Edits to a minibinder against a bacterial tRNA-specific adenosine deaminase

The target is a bacterial tRNA-specific adenosine deaminase, an enzyme that converts adenosine to inosine in tRNA.

Target sequence: MDHTWMGEALREAEQALRMGDVPIGAVVVKDGRIIGRGRNEIERRGAATAHAEMLALEEAFRHIGDWRLDGCAVYCTVEPCHMCFGACYHSRVARVVYGARAPRSGACGSRGDLREARLFNHDIEVLGAVREEESVRLLQEFFRGVRSANTPRRDARAG

The site includes a helical stretch of the target from V136 to N150, which carries both hydrophobic side chains (L139, F142, F143, V146) and arginines (R144, R147). The target also contributes V22, I24 and V78 from loops, I42 and E43 from another helix, and the loop residues R101 to G106 and R111. The binder has 92 residues and four helices.

Starting binder sequence: SEEEERDEELLEQLRELLEELRAMVEGPDLSPAAMQEMKARYEERLSALGTIGEPMAEQAEELLDEIDVVGFQAARGDPDLMREFIEAARRN

The predicted pose of the binder on its target:
């Protein structure tokens, strides 16, 4: 199941890639159903908070009609930062699954682990490295695409 | 040849950049001066890639793929830095 739902988060990341955005995607799942989808829209919205996880959570709130996401799991292609993981805590999300690590910003065990601060009366289960190589590949494709658009390469040794 | 020697030097410079980026990602926060030096070296290496020839072009692309991921990792969590990193890639 985790591979299936991460696949849906990766599809959201692919949509961001096609739109020219950094390819990060997320879904919120409850009872075997996706109730929220999000992709990175920081540049598109002009908003530093427009992370894939935040947008997926917002849709899930609308779907449920409540701010409480008990029994929900969040799948994100890149490890959530402190903002997004904190949002999961405030939403009472039960589980967070991520793909690629975020060593400088990740709040789920890389830069820090927000669970260790014990600031909330709620535990979140975390699982990382789910389909990580696919997340990394999308990031690589993004940067290759950015360069190809404006900086052609040639083989200077073609004789 | 001189061209092969220049290409070898470029590859070594990319390897050095990658190792420095990895160290910075796993280490303490960067000073503004260190960050500026890193950005300048990144842009310099990217602009030089257009002159690299076979057989080293594939190695350079693989190194650049790794540099891209580590650079993303370094810039993740700072939207201004992320924008600058993406713009540097666009220019080169």

All structures and binding effects described here are computed, not measured. Each candidate is made from, and compared with, the current lead, which is initially the starting design.

With E54W, the binder is predicted to be looser than the current lead, and the edit is dropped. Binder E54 lies in a loop and has no steady contact with the target. The tryptophan variant cannot be placed on the target with confidence, and the contacts do not explain the loss.

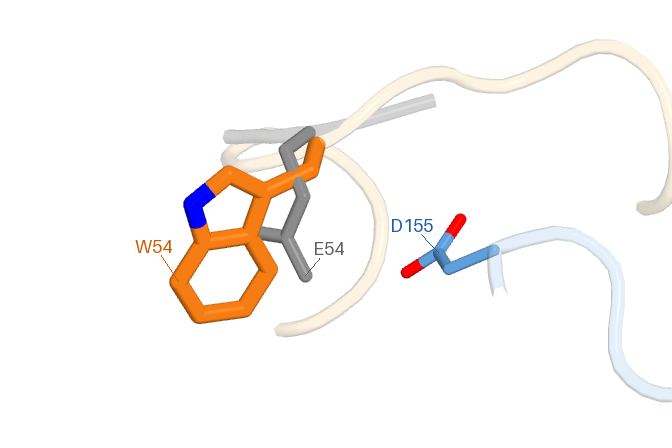
E54W near target D155, with the old side chain in gray, the new one in orange and target residues in blue, as in all close-ups. These views use one predicted model apiece and draw its polar contacts as dashes; the discussion ignores those that don't recur across predictions.

As for L64M, the binder ends up binding worse in the prediction, so leucine stays. Binder L64, in helix 3, rests against target R147. Methionine is also hydrophobic but is longer and more flexible, and may support the arginine side chain less well. This is tentative, because the variant has no reliable bound structure.

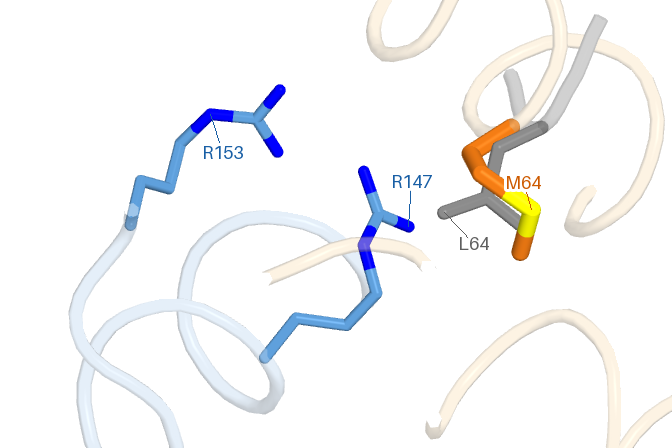
L64M with target R147 and R153.

V25Y leaves the predicted hold on the target far looser than that of the current lead and is discarded. Binder V25, in helix 1, sits against target P103 and R104. No dependable arrangement emerges with tyrosine, whose ring may be too large for a position so close to the target loop.

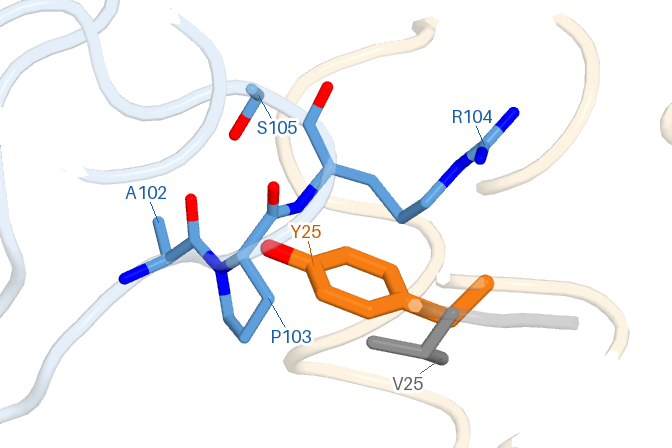
V25Y, laid onto the earlier design's pose, with target A102, P103, R104 and S105.

With E61Y and I86D together, the binder is predicted to be far looser, and neither edit is kept. Binder E61, in helix 3, only grazes target R153, whereas I86, in helix 4, lies against target F142 and F143. A carboxylate beside these rings would plausibly be costly, but the variant's placement is uncertain and the two effects cannot be separated.

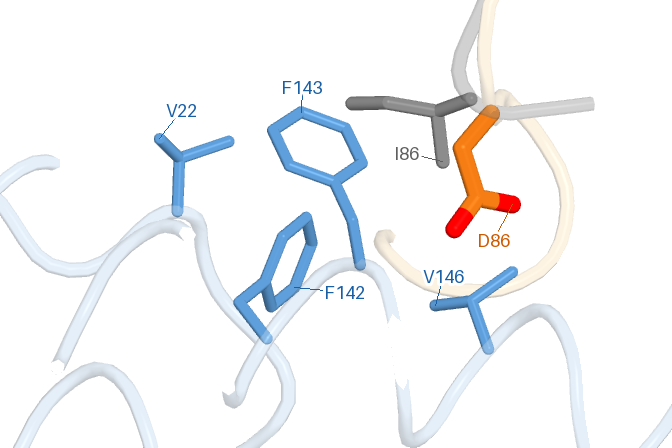
I86D with target V22, F142, F143 and V146.

As for E61L, the binder ends up with far worse predicted binding, and the current lead stands. The glutamate's marginal contact with target R153 hardly accounts for this, and the leucine variant yields no trustworthy complex. Both candidates that remove this acid fare badly, so its charge may matter near the target's arginine-rich tail. The result also cautions against blaming I86D alone for the preceding loss.

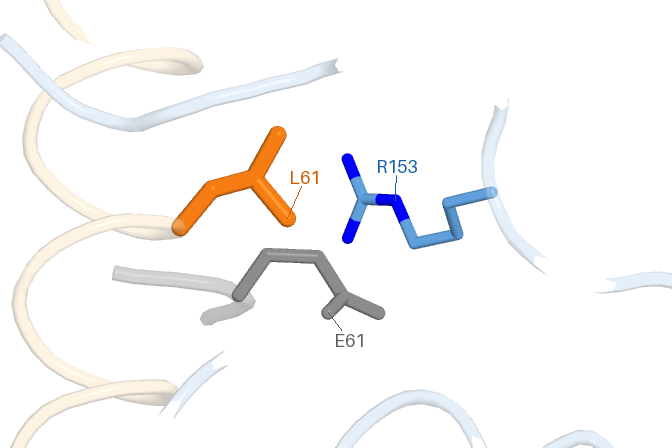
E61L with target R153.

E26I leaves the predicted hold about as it was and is not adopted. Binder E26, in helix 1, brushes target R101 and P103, while isoleucine makes no lasting contact. The salt bridge from binder D29 to target R111 also disappears, which suggests that neither it nor the glutamate contributes much here.

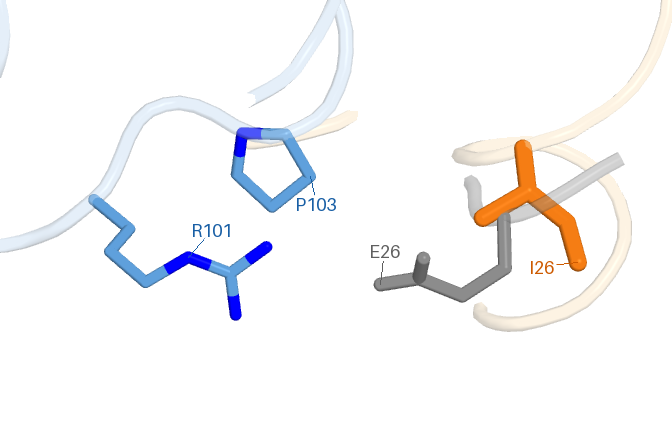
E26I with target R101 and P103.

With L64I and R83F, the binder is predicted to be looser, and both edits are set aside. In the current lead, binder L64 contacts target R147, and R83, in helix 4, forms a salt bridge with target E43. Phenylalanine cannot supply that charge pairing, and the β-branched isoleucine suits a helix less well than leucine. Either could contribute, and the variant is not modelled confidently enough to tell.

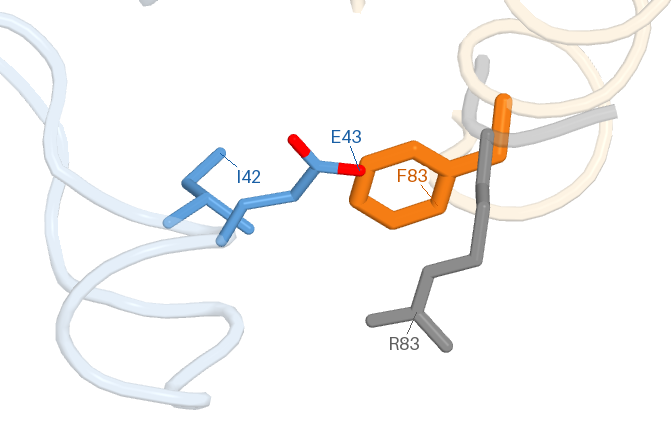
R83F with target I42 and E43.

As for M56Q, the binder ends up binding about as well as before in the prediction, and methionine is retained. Neither side chain at this binder loop position engages the target consistently, which fits its indifference to a more polar residue.

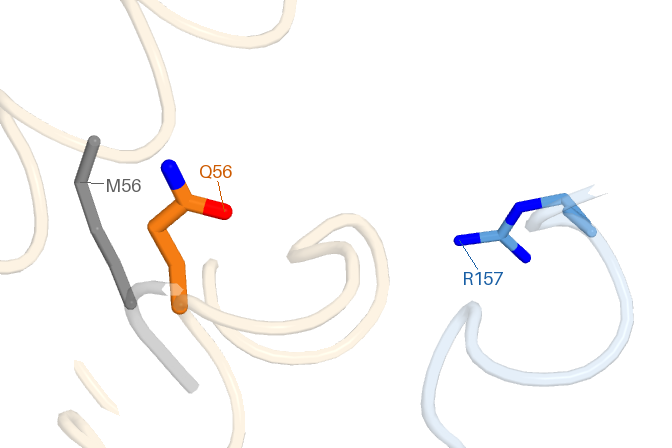
M56Q with target R157.

R76E leaves the predicted hold far tighter, and this candidate becomes the current lead. Binder R76, in helix 3, merely leans on target S105. Glutamate fits against target A102, R104 and S105, and forms hydrogen bonds with the backbone of R104 and S105 and with the S105 side chain. The likely explanation is that a carboxylate can accept hydrogen bonds from this loop, whereas arginine is a donor and brings positive charge to an already basic region.

Elsewhere, binder P79 now contacts target I42, binder M82 contacts target V22, and the backbone of binder G27 hydrogen-bonds to target R111. The salt bridge from binder D29 to target R111 is absent from this model.

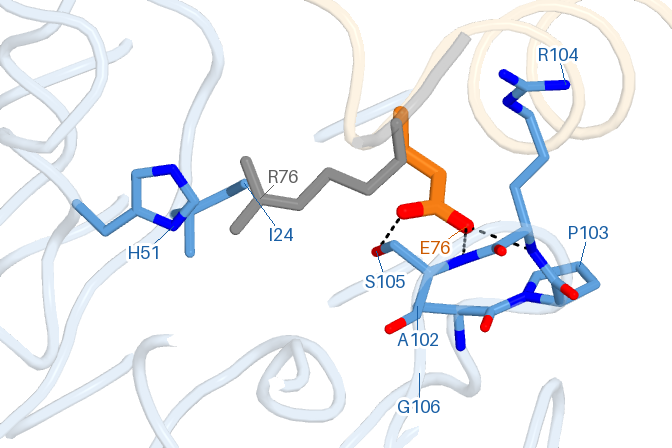
R76E with target I24, H51 and the loop from A102 to G106.

With R45M and A74L, the binder is predicted to be tighter, and both edits pass into the current lead. Binder position 45, in helix 2, has no steady target contact with either side chain, and position 74, in helix 3, only skims target R104 before and after. A salt bridge appears between binder E61 and target R154. Reduced positive charge or better packing within the binder might help, but neither edit can be credited individually.

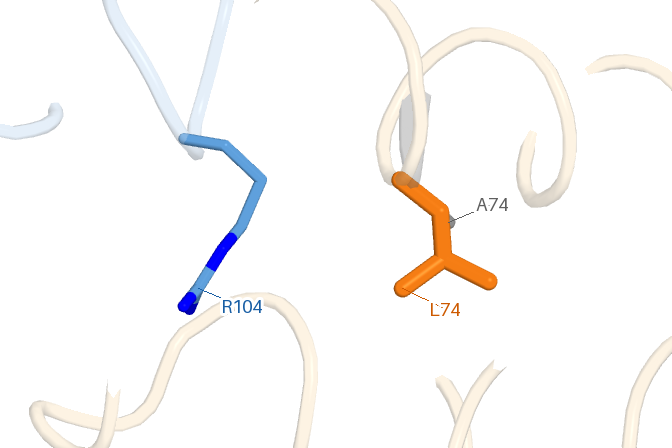
A74L with target R104.

As for F72Y, the binder ends up with worse predicted binding, so phenylalanine stays. Binder F72, in helix 3, occupies a hydrophobic pocket formed by target V22, I24, V78 and L139. Tyrosine keeps V22 and L139 but loses I24 and V78, suggesting that the pocket accommodates its polar hydroxyl poorly. A new salt bridge from binder E61 to target R144 does not make up the difference.

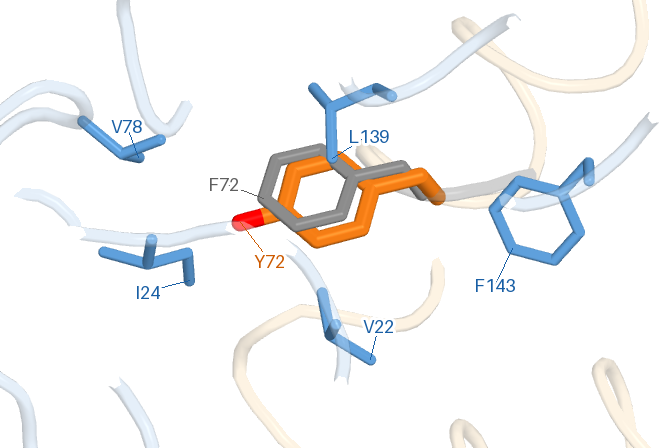
F72Y with target V22, I24, V78, L139 and F143.

G50Q leaves the predicted hold tighter and is carried into the current lead. Binder G50, in helix 2, is in faint contact with target R154. Glutamine makes no steady contact, and the salt bridge from binder E61 to target R154 is lost. The contacts therefore do not explain the gain, although replacing a flexible glycine may stabilize the helix.

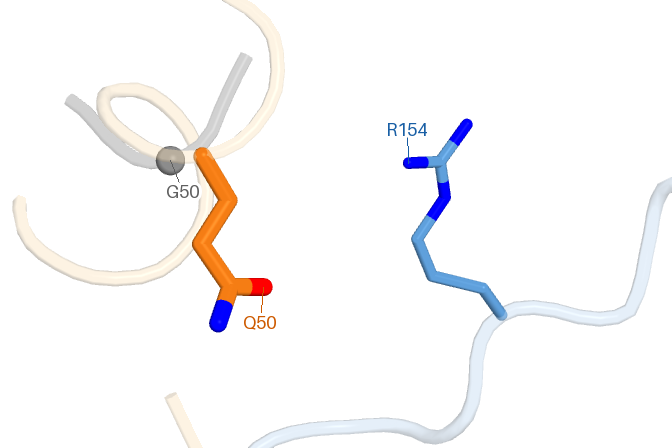
G50Q with target R154.

With D29M, the binder is predicted to be on par with the current lead, which is retained. In that design, binder loop residue D29 forms salt bridges with target R104 and, once again, R111. Methionine does little more than brush R104. These ion pairs apparently add little, perhaps because water competes for the charged groups.

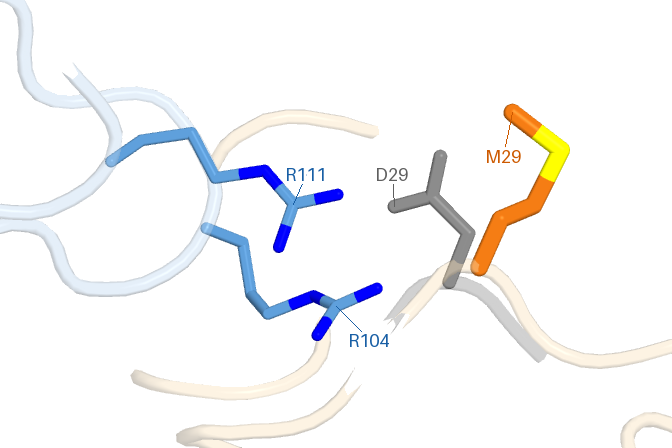
D29M with target R104 and R111.

As for E76D, the binder ends up with about the same predicted binding, and glutamate is kept. The shorter aspartate preserves the hydrogen bond to target S105 but gives up the backbone hydrogen bonds and the packing along target A102, R104 and S105. This suggests that an acid able to reach S105 matters more than the full set of glutamate contacts.

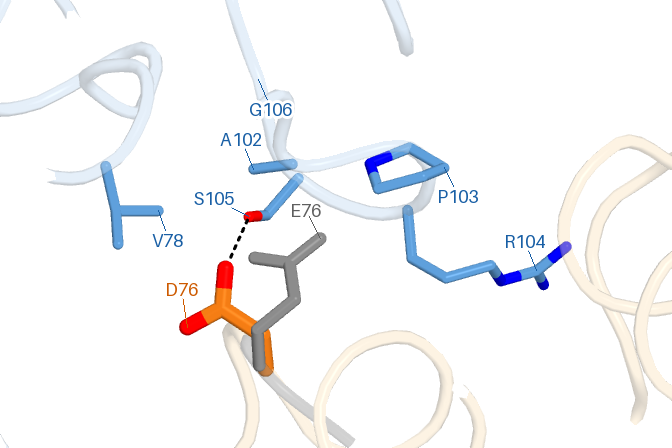
E76D with target V78 and the loop from A102 to G106.

F72L leaves the predicted hold far looser and is rejected. Leucine touches target L139 and F143 but no longer reaches V22, I24 or V78. Binder E76 also loses its packing and side-chain hydrogen bond with target S105, and binder D29 its bridge to target R111, although binder V25 gains contact with target R104. Together with the tyrosine result, this implies that the pocket needs a side chain both large and nonpolar.

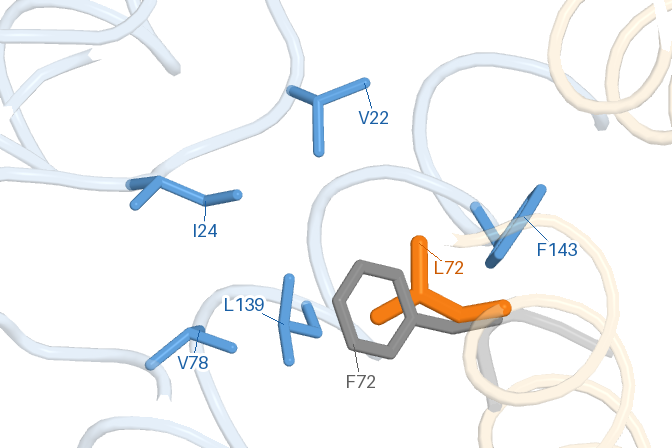
F72L with target V22, I24, V78, L139 and F143.

With E76R and M82Y, the binder is predicted to be far looser, and the current lead is unchanged. The restored arginine loses the hydrogen bonds to the target loop and only grazes target I24, H51, V78 and S105. In helix 4, binder M82 rests on target V22, whereas tyrosine makes only glancing contact with target V22, N40 and E43.

The binder also shifts on the target. Its F72 and F85 gain contact with target F143, while its R83, I86 and R90 lose target E43, V146 and N150, respectively. The loss agrees with the earlier advantage of glutamate over arginine, but the share due to tyrosine is unknown.

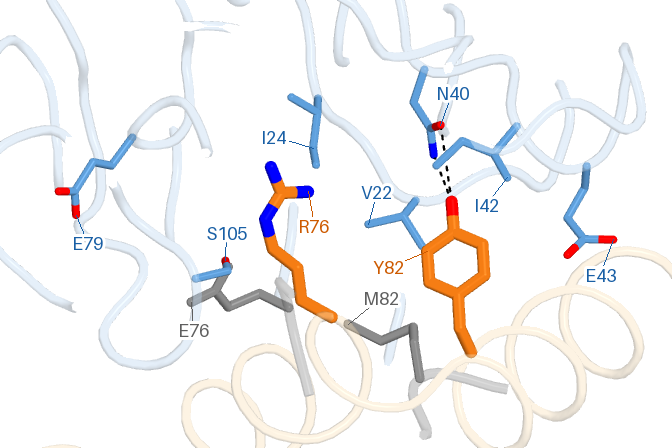
E76R and M82Y with target V22, I24, N40, I42, E43, E79 and S105.

As for Q73I with E76L, the binder ends up with far worse predicted binding, and neither edit is adopted. Binder position 73, in helix 3, contacts target P103 with either side chain. Leucine at 76 retains only contact with target A102, and its side chain cannot hydrogen-bond. Binder V25 trades target P103 for R104, binder E26 trades a salt bridge with target R101 for contact with P103, and binder D29 loses target R111. Removal of the acid at 76 is a plausible cause, though Q73I is not tested alone.

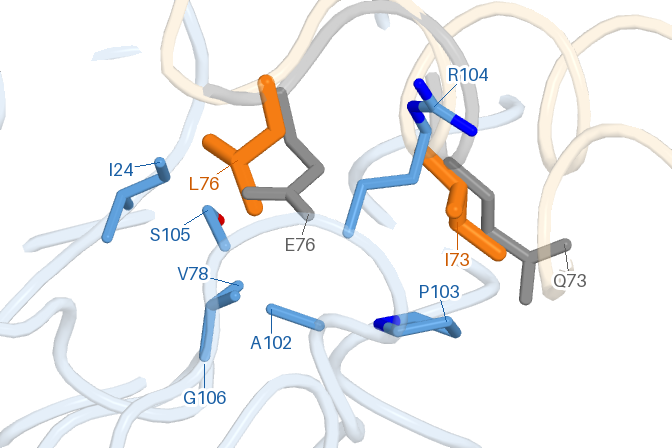
E76L and Q73I with target I24, V78 and the loop from A102 to G106.

R90E leaves the predicted hold essentially as it was, and arginine stays. Binder R90, in helix 4, lies against target V146 and N150, and glutamate keeps only V146. Binder V25 and L30 gain contacts with target R104 and R111, respectively, while binder D29 loses its bridge to R111. The sign of the charge at position 90 thus seems unimportant.

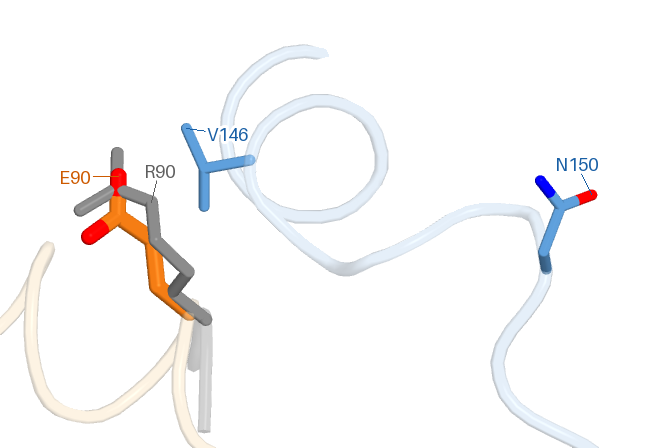
R90E with target V146 and N150.

The best design overall carries R45M, G50Q, A74L and R76E. It is predicted to bind far better than the starting design, and its interface is modelled with confidence.

Final binder sequence: SEEEERDEELLEQLRELLEELRAMVEGPDLSPAAMQEMKARYEEMLSALQTIGEPMAEQAEELLDEIDVVGFQLAEGDPDLMREFIEAARRN

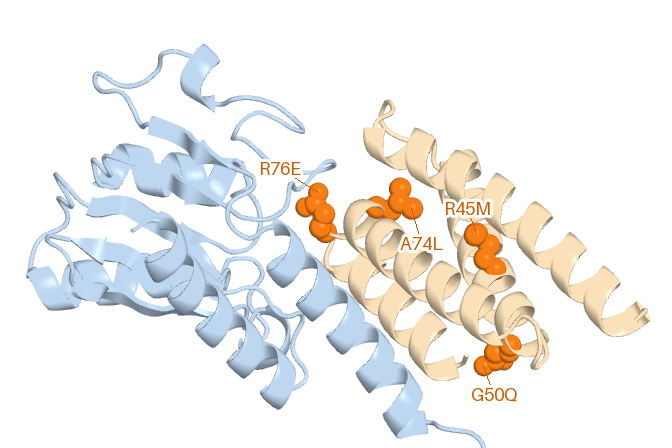
The final complex, with the target in pale blue, the binder in pale orange and side chains that differ from the start as orange spheres.

Against this target, the predictions favor an interface built on binder helix 3, with phenylalanine at 72 in the pocket of target V22, I24, V78 and L139, and glutamate or aspartate at 76 hydrogen-bonded to target S105. They also favor keeping a compact valine at binder position 25 beside target P103, leucine at 64 against target R147 and, for less clear reasons, glutamate at 61.

In the final model, binder D65, D68 and R83 pair with target R144, R147 and E43, while binder M82 covers target V22 and binder I86 covers target F142 and V146. None of these is tested individually. Binder positions 26, 29, 56 and 90 tolerate the substitutions tried, and the predicted gains from G50Q and from R45M with A74L suggest that residues with little target contact also matter.

The predictions argue against a smaller or hydroxyl-bearing side chain at binder position 72, arginine at 76, a bulky ring at 25, methionine at 64 and leucine at 61. On the weaker evidence of paired edits, they also disfavor leucine at 76 and an acid at 86, facing the target's phenylalanines.